The target is a DinB family protein from Ignavibacteria, or possibly one domain of it.

Target sequence: MTRSENLVNFRRGFEKLRVALHNFTKQSFDFKPAPDKWSIREIILHLADSEAVGYTRCRKIIAEPATNINSYDQDIWAEELKYKDQDIDYALELFAQLRLSTFKLLEKIPEEKWSNYMIHPERGKITLDEWLAIYSNHVDVHINQMNRNFIEWQNTKSKTN

The site is a largely helical surface, bordered by loops and strands, that mixes hydrophobic, polar and charged side chains. The binder is a 63-residue minibinder that meets it mainly with helices 1 and 3.

Starting binder: MSYIEMILAILFNFGSSFSDNDSDDDDDDDDVDVYFNTGGLTAAQLKAAIQEMIEKIIRILTR

This is the structural model for those sequences.
């Protein structure tokens, strides 16, 4: 994927997420396919918090290049921040503003900044181009996960008939 | 090629292999419909398994 293709996909991520959510009934949002798998609600909350982490990392790559970042534990965050009890609408609003703000920043970034990098404790150097490739695909992967969850929820309704 | 580009390229190639695998009775890209034989998995089951693998990798890349 080129940078231009990734920027288009990144920009359209919230719209795709919003459209996908119209396919899910309210009763499906809290269904967990297995004890160790997230519900649709938890996936949405993860998308918002991951977007916030990515927001900060993107800005750090641009403004303070070649610095270390910390990883985080996504399962611990989902559990300890009680994603199952959180409001989806506020998470979607946060995601939308974080994504829009980051896209507007990236539109103006000069070519020489795109090779700037952060240092991940497990992955080493991650450039701005690589950051974009990761986050441009993030929504699509989780939409596919939510679609699979919804199908599994529908299957539980068929079995109870 | 960066580490991340290699991971994405591997996933892309792996997904393509499952999409195009094999019934050995064709020359892939020859426009003929391929008999789909996955050792007992349906195409939908294989797609779901690939999507779960990609899901795990994106979580690694975003942590």
């Amino acid at each position: 994927m080129t940078r231009s293709e990734n920027l288009v996909n990144f920009r359209r991520g919230f719209e795709k997420l919003r459209v996908a959510l119209h396919n899910f009934t309210k009763q499906s949002f809290d269904f967990k396919p297995a004890p160790d798998k997230w519900s649709i609600r938890e996936i949405i909350l993860h998308l918002a918090d991951s977007e916030a982490v990515g927001y900060t990392r993107c800005r750090k790559i641009i403004a303070e290049p070649a610095t270390n970042i910390n990883s985080y534990d996504q399962d611990i965050w989902a559990e300890e921040l009680k994603y199952k009890d959180q409001d989806i609408d506020y998470a979607l609003e946060l995601f939308a503003q974080l994504r829009l703000s980051t896209f507007k920043l990236l539109e103006k970034i000069p070519e020489e900044k795109w090779s700037n990098y952060m240092i991940h404790p497990e992955r080493g150097k991650i450039t701005l181009d690589e950051w974009l490739a990761i986050y441009s695909n993030h929504v699509d992967v989780h939409i596919n996960q939510m679609n699979r969850n919804f199908i599994e929820w529908q299957n539980t309704k068929s079995k109870t008939n | 090629m960066s580490y991340i580009e290699m991971i994405l390229a591997i996933l892309f190639n792996f997904g393509s292999s499952f999409s195009d695998n094999d019934s050995d009775d064709d020359d892939d890209d020859d426009d003929v419909d391929v008999y789909f034989n996955t050792g007992g998995l349906t195409a939908a089951q294989l797609k779901a398994a690939i999507q779960e693998m990609i899901e795990k990798i994106i979580r690694i890349l975003t942590r």

All structures are predictions, and every effect comes from comparing modelled interfaces, with nothing measured. Substitutions are in the binder, and each variant is made from the best design so far, called the reference.

The first variant combines I54V and T62K in helix 3. I54 rests against target V141, while T62 hydrogen-bonds to target R57 and Q74 and sits against Y135 and H138. The predicted association seems to deteriorate sharply, and no reliable placement emerges. A long lysine may not fit the threonine's niche, though the substitutions cannot be separated.

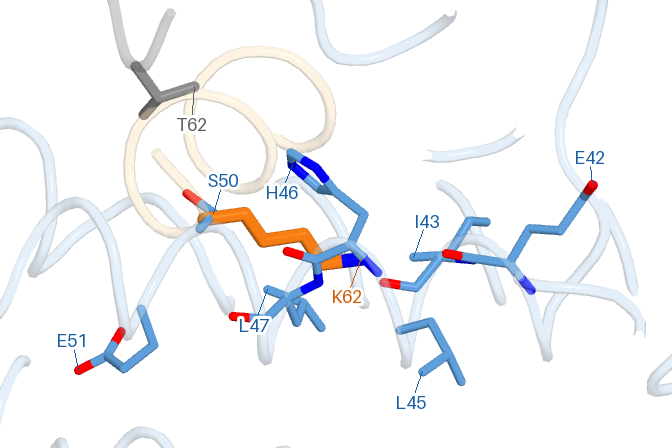
T62K laid onto the earlier design's pose near target H46, L47 and S50, with the old side chain gray, the new one orange and target residues blue. Here and below, any dashes link polar atoms that lie close in one sampled model; the text counts only contacts that most of the models share.

I4V, Q51I and T62D come next. I4 in helix 1 touches target I126, E130 and I134, Q51 in helix 3 hydrogen-bonds to target R148, and T62 lies by target Y135 and H138. Computationally, this binder does far worse than the reference, again without a dependable pose. Lost hydrophobic surface, a lost hydrogen bond or a charge at position 62 could each contribute.

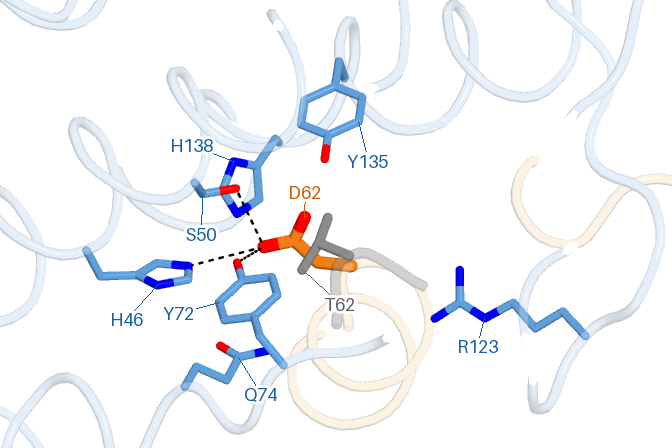
T62D among target Y72, Q74, Y135 and H138.

Q51E alone changes the glutamine that hydrogen-bonds to target R148. Under this substitution, predicted affinity goes up. E51 forms a salt bridge with R148 and also touches target N144, so the gain probably comes from offering the arginine an opposite charge on a side chain of the same length. Q51E enters the reference.

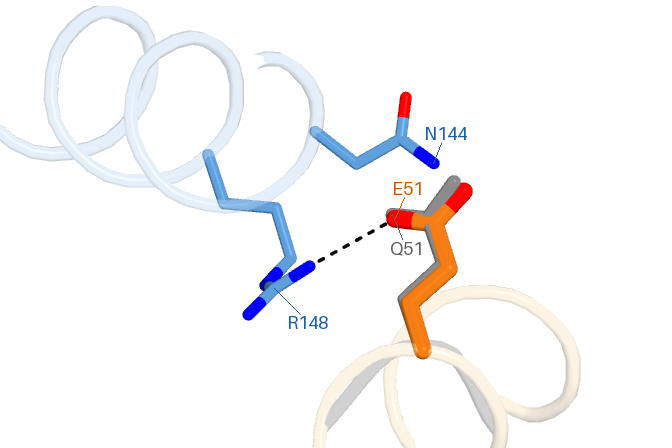
Q51E beside target N144 and R148.

F12M alters a helix 1 residue that contacts target M1 and N137. The binder's modelled grip stays about as it was. M12 finds no stable partner, and binder S2, I4 and L8 lose contacts with target E130 and A133, apparently at little cost. The reference is unchanged.

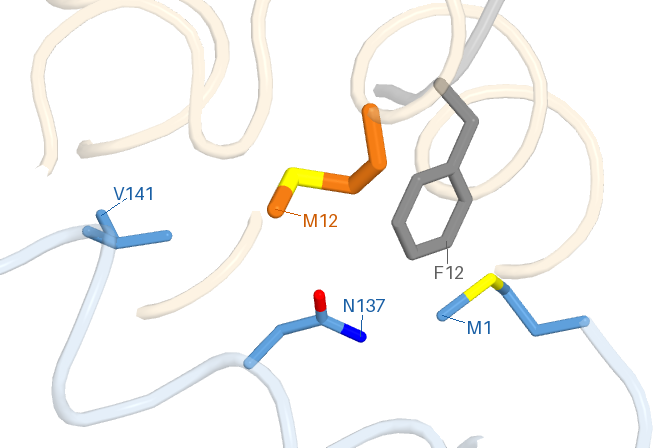
F12M near target M1, N137 and V141.

R63Q replaces the last residue, whose backbone hydrogen-bonds to target R57 and H120 and whose side chain pairs with target E122. Predicted binding probably persists unchanged. Q63 gives up the salt bridge but keeps the backbone bonds and touches target Q74, suggesting that the charge is dispensable. The reference keeps R63.

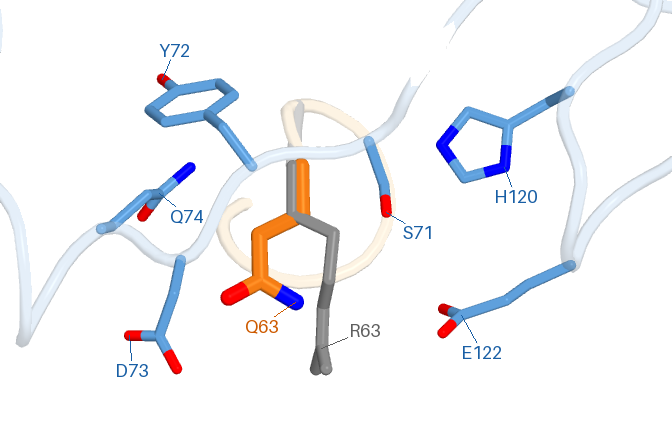
R63Q near target Q74, H120 and E122.

F12M returns with I54A and I58M. F12 touches target M1 and N137, I54 touches target V141, and I58 in helix 3 covers target I134, H138 and V141. With these substitutions, the modelled association seems to improve. M12 now reaches target D140 and V141, A54 only grazes V141, and M58 adds target N137 to its neighbors. Binder E5 also gains a salt bridge with target R123. A smaller residue at 54 may let the flexible methionines settle around V141, but no single substitution can be credited. All three are carried forward.

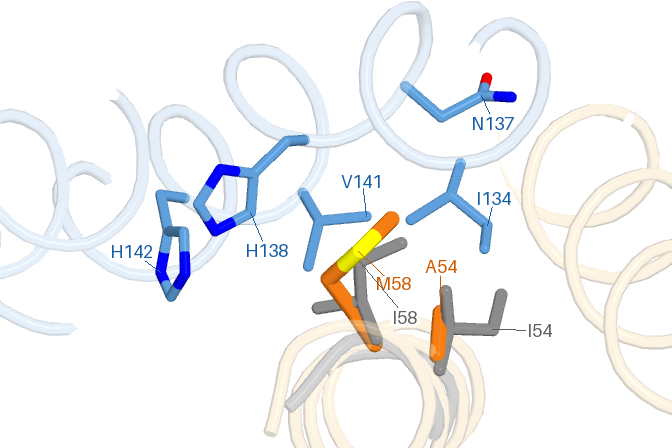
I58M and I54A against target I134, N137, H138 and V141.

I57T changes a helix 3 residue with no lasting target contact. Computationally, the variant binds comparably to the reference and is not kept. T57 also stays clear of the target, which probably explains the tolerance despite some shifted contacts elsewhere.

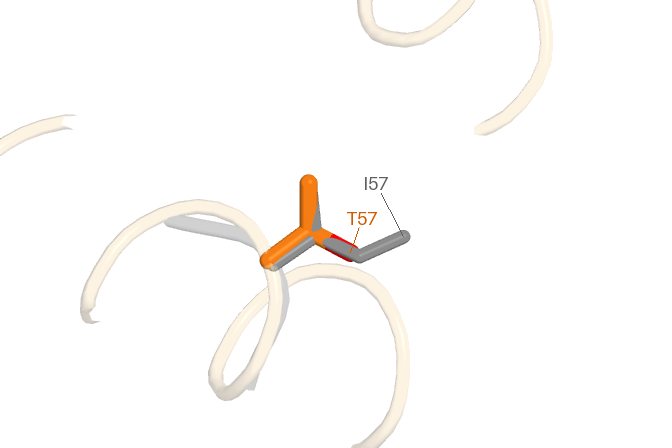
I57T, with no target residue close enough to draw.

Y3P, near the start of helix 1, replaces another residue without a regular target partner. Predicted affinity holds steady. P3 makes no lasting contact either, and proline is often tolerated in a helix's first turn. The reference retains Y3.

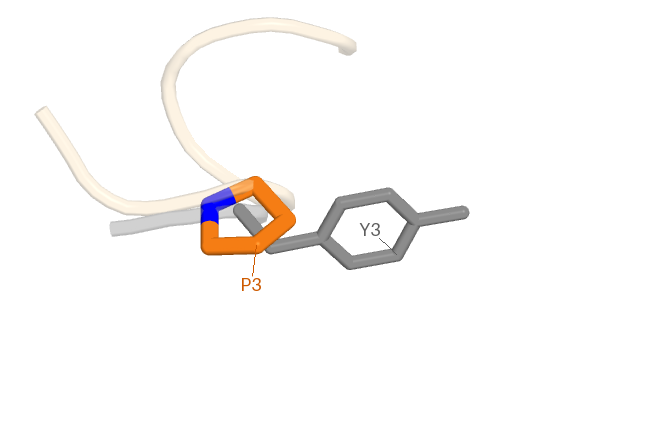
Y3P, with no target residue in drawing range.

E55H, M58Y and L61Q all fall in helix 3. E55 hydrogen-bonds to target Q145 and pairs with R148, M58 spans the target surface from I134 to V141, and L61 contacts target R123 and I134. The predicted grip is greatly loosened, and the binder has no trustworthy pose. Removing an acid, inserting a bulky ring and making a hydrophobic position polar are all plausible causes.

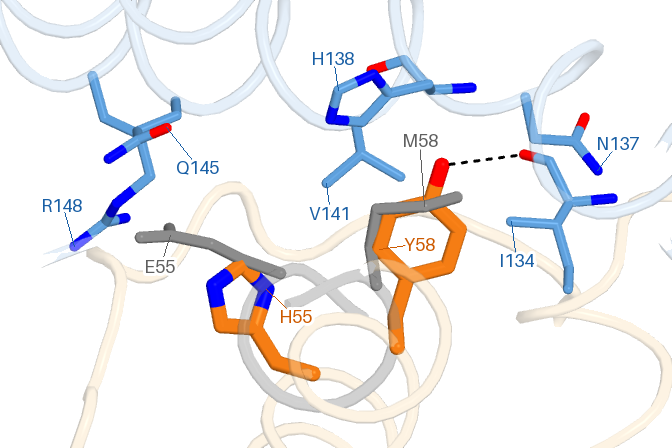
M58Y and E55H near target I134, H138, V141, Q145 and R148.

E5L replaces a helix 1 glutamate that pairs with target R123 and touches I134, but also lies close to the like charge of target E130. For this variant, predicted binding probably improves. L5 lies against target E130 and A133. Relieving the repulsion and adding nonpolar surface seem to outweigh the lost salt bridge, and E5L joins the reference.

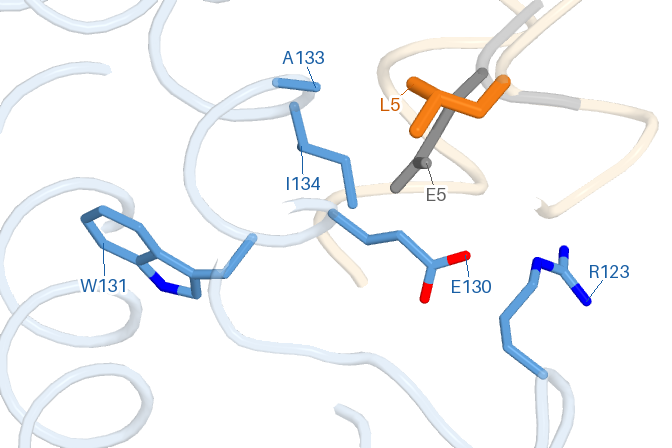
E5L near target R123, E130, A133 and I134.

L61R changes the leucine resting on target I134. With L61R, the modelled association seems to deteriorate severely. The arginine still touches I134 but brings its positive charge close to target R123, and binder L5 and M12 lose contacts. Repulsion and the loss of a compact hydrophobic side chain are the likely reasons.

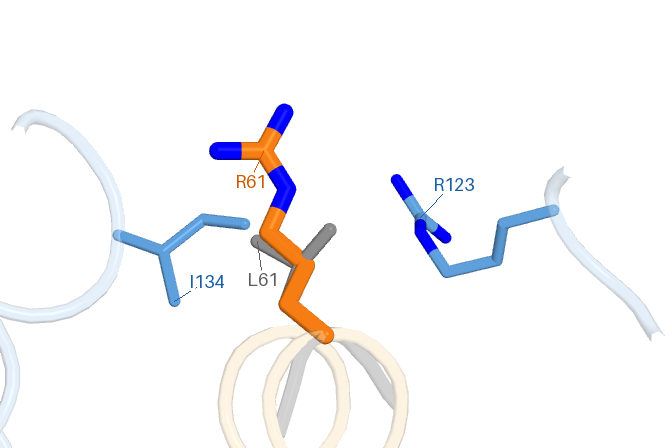
L61R beside target R123 and I134.

Another variant carries A48E, E51L and T62D. A48 in helix 3 skims target R148, E51 forms a salt bridge with it, and T62 contacts target Q74, Y135 and H138. Computationally, binding compares unfavorably with the reference. E48 approaches the like charge of target E152, and L51 keeps only target N144. D62 hydrogen-bonds to target S50, Y72 and Q74 but leaves Y135 and H138. The new bonds apparently do not make up for the combined losses.

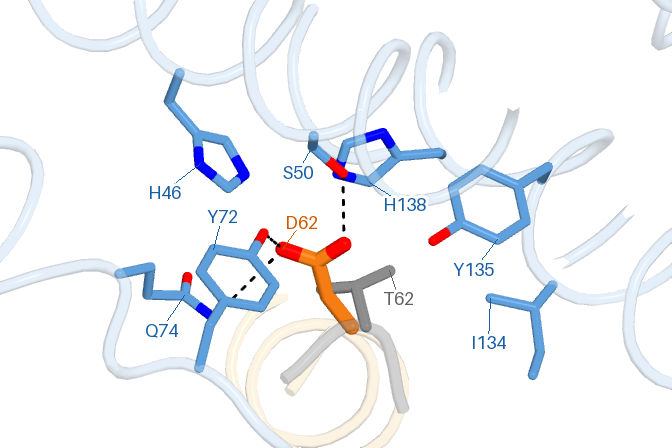
T62D among target S50, Y72, Q74, Y135 and H138.

E52G, M58I and R59E are combined in helix 3. E52 lightly brushes target R148, M58 covers target I134, N137, H138 and V141, and R59 contacts target W38 and Q74 and pairs with D75. Predicted affinity stays level. G52 remains marginal, I58 loses only N137, and E59 just grazes Q74. Binder L5, L8 and T62 gain contacts that may compensate, or the R59 salt bridge may simply matter little. The reference stands.

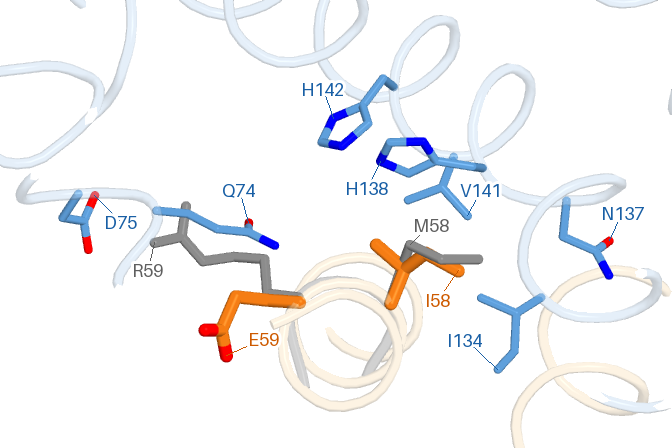
M58I and R59E near target Q74, D75, I134, H138 and V141.

S2A, M12F and R63M touch both ends of the binder. S2 is just within reach of target E130, M12 lies on target D140 and V141, and R63 bonds to target R57, H120 and E122. The modelled grip is loosened. A2 remains peripheral, F12 loses V141, and M63 keeps only the backbone bonds, while binder R59 loses target W38 and Q74. Since earlier single substitutions at 12 and 63 were neutral, the cause is unclear.

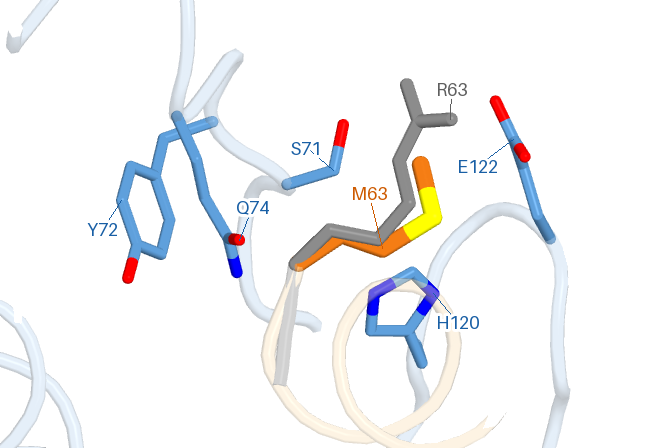
R63M near target Q74, H120 and E122.

E51K and A54F change the partner of target R148 and the small residue next to target V141. Predicted binding probably deteriorates, and by a wide margin. K51 touches target N144 but cannot pair with R148. F54 reaches target N137 and V141, while binder M12 shifts from D140 and V141 to N137. Charge reversal and crowding may both be at work.

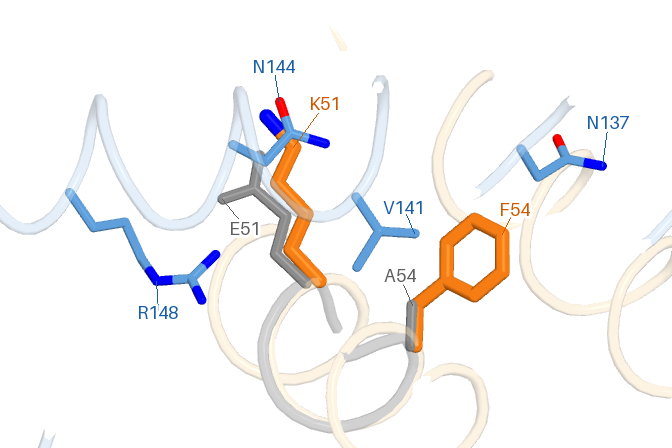
E51K and A54F facing target N137, V141, N144 and R148.

A9L and G15I enlarge helix 1 residues that have no consistent target contact. With this pair, the predicted association seems to improve. L9 only grazes target N137, and I15 likewise N144, while binder L5 gains target I134 and binder L61 regains target R123. These light contacts explain little, and a steadier helix after replacing glycine is one possibility. Both substitutions are carried forward.

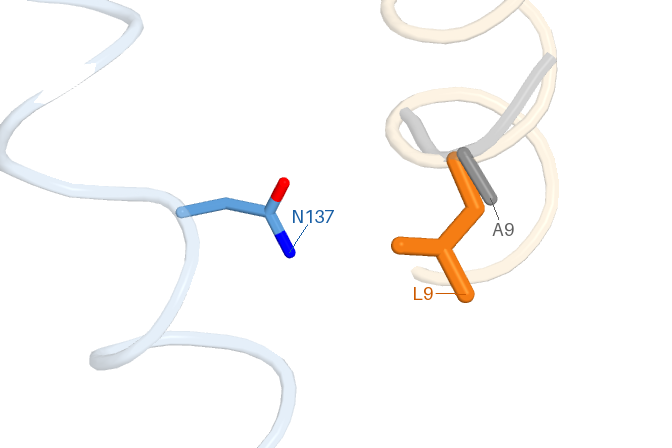
A9L beside target N137.

M1Y, A48Q and L61Q follow. Binder M1 and A48 skim target E130 and R148 respectively, and L61 lies against target R123 and I134, with a backbone hydrogen bond to R123. Computationally, this binder fares far worse than the reference. Y1 has no stable contact, Q48 touches R148, and Q61 keeps its neighbors but loses the backbone bond. Binder S2 and L5 also slip from target E130. Given the L61R result, polarity at 61 is the leading suspect, although it is not isolated here.

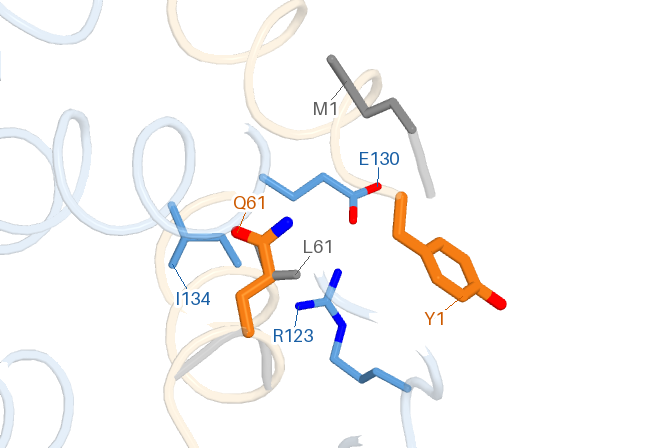
L61Q and M1Y near target R123, E130 and I134.

Y35A and R63Q change a helix 2 residue with no steady target partner and the arginine that pairs with target E122. Under these substitutions, predicted affinity holds steady. A35 stays off the interface, and Q63 again preserves the backbone bonds to target R57 and H120, which seem to matter more than the salt bridge. Neither is adopted.

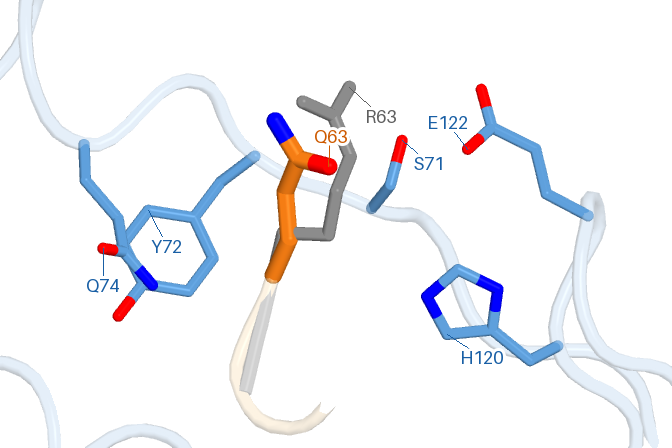
R63Q near target Y72, Q74, H120 and E122.

The best design carries E5L, A9L, F12M, G15I, Q51E, I54A and I58M. It is predicted to bind far better than the starting binder, with a confidently modelled interface.

Final binder: MSYILMILLILMNFISSFSDNDSDDDDDDDDVDVYFNTGGLTAAQLKAAIEEMAEKIMRILTR

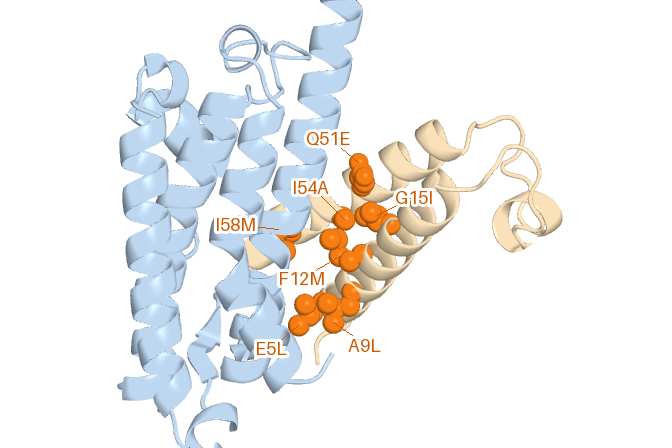
The final complex, with the target pale blue, the binder pale orange and the side chains that differ from the start as orange spheres.

The predictions favor nonpolar binder side chains along the target helix from E130 to V141: leucine at 5 and 61, methionine or isoleucine at 58, and methionine at 12 together with a small residue at 54. Larger hydrophobic residues at 9 and 15 help as a pair. Target R148 favors glutamate at binder 51, accompanied by E55, which was never changed alone. At the binder's end, the models favor T62 against target Y135 and H138, followed by backbone bonds from position 63 to target R57 and H120. Positions 3, 35 and 57 tolerate the substitutions tried, and the salt bridges from 59 and 63 appear optional.

The clearest things to avoid are an acid at 5 beside target E130 and arginine at 61 beside target R123. Glutamine at 61, a charge at 62, a nonpolar or basic residue at 51 and aromatic rings at 54 or 58 also accompany weaker predicted binding, though only in combination with other substitutions.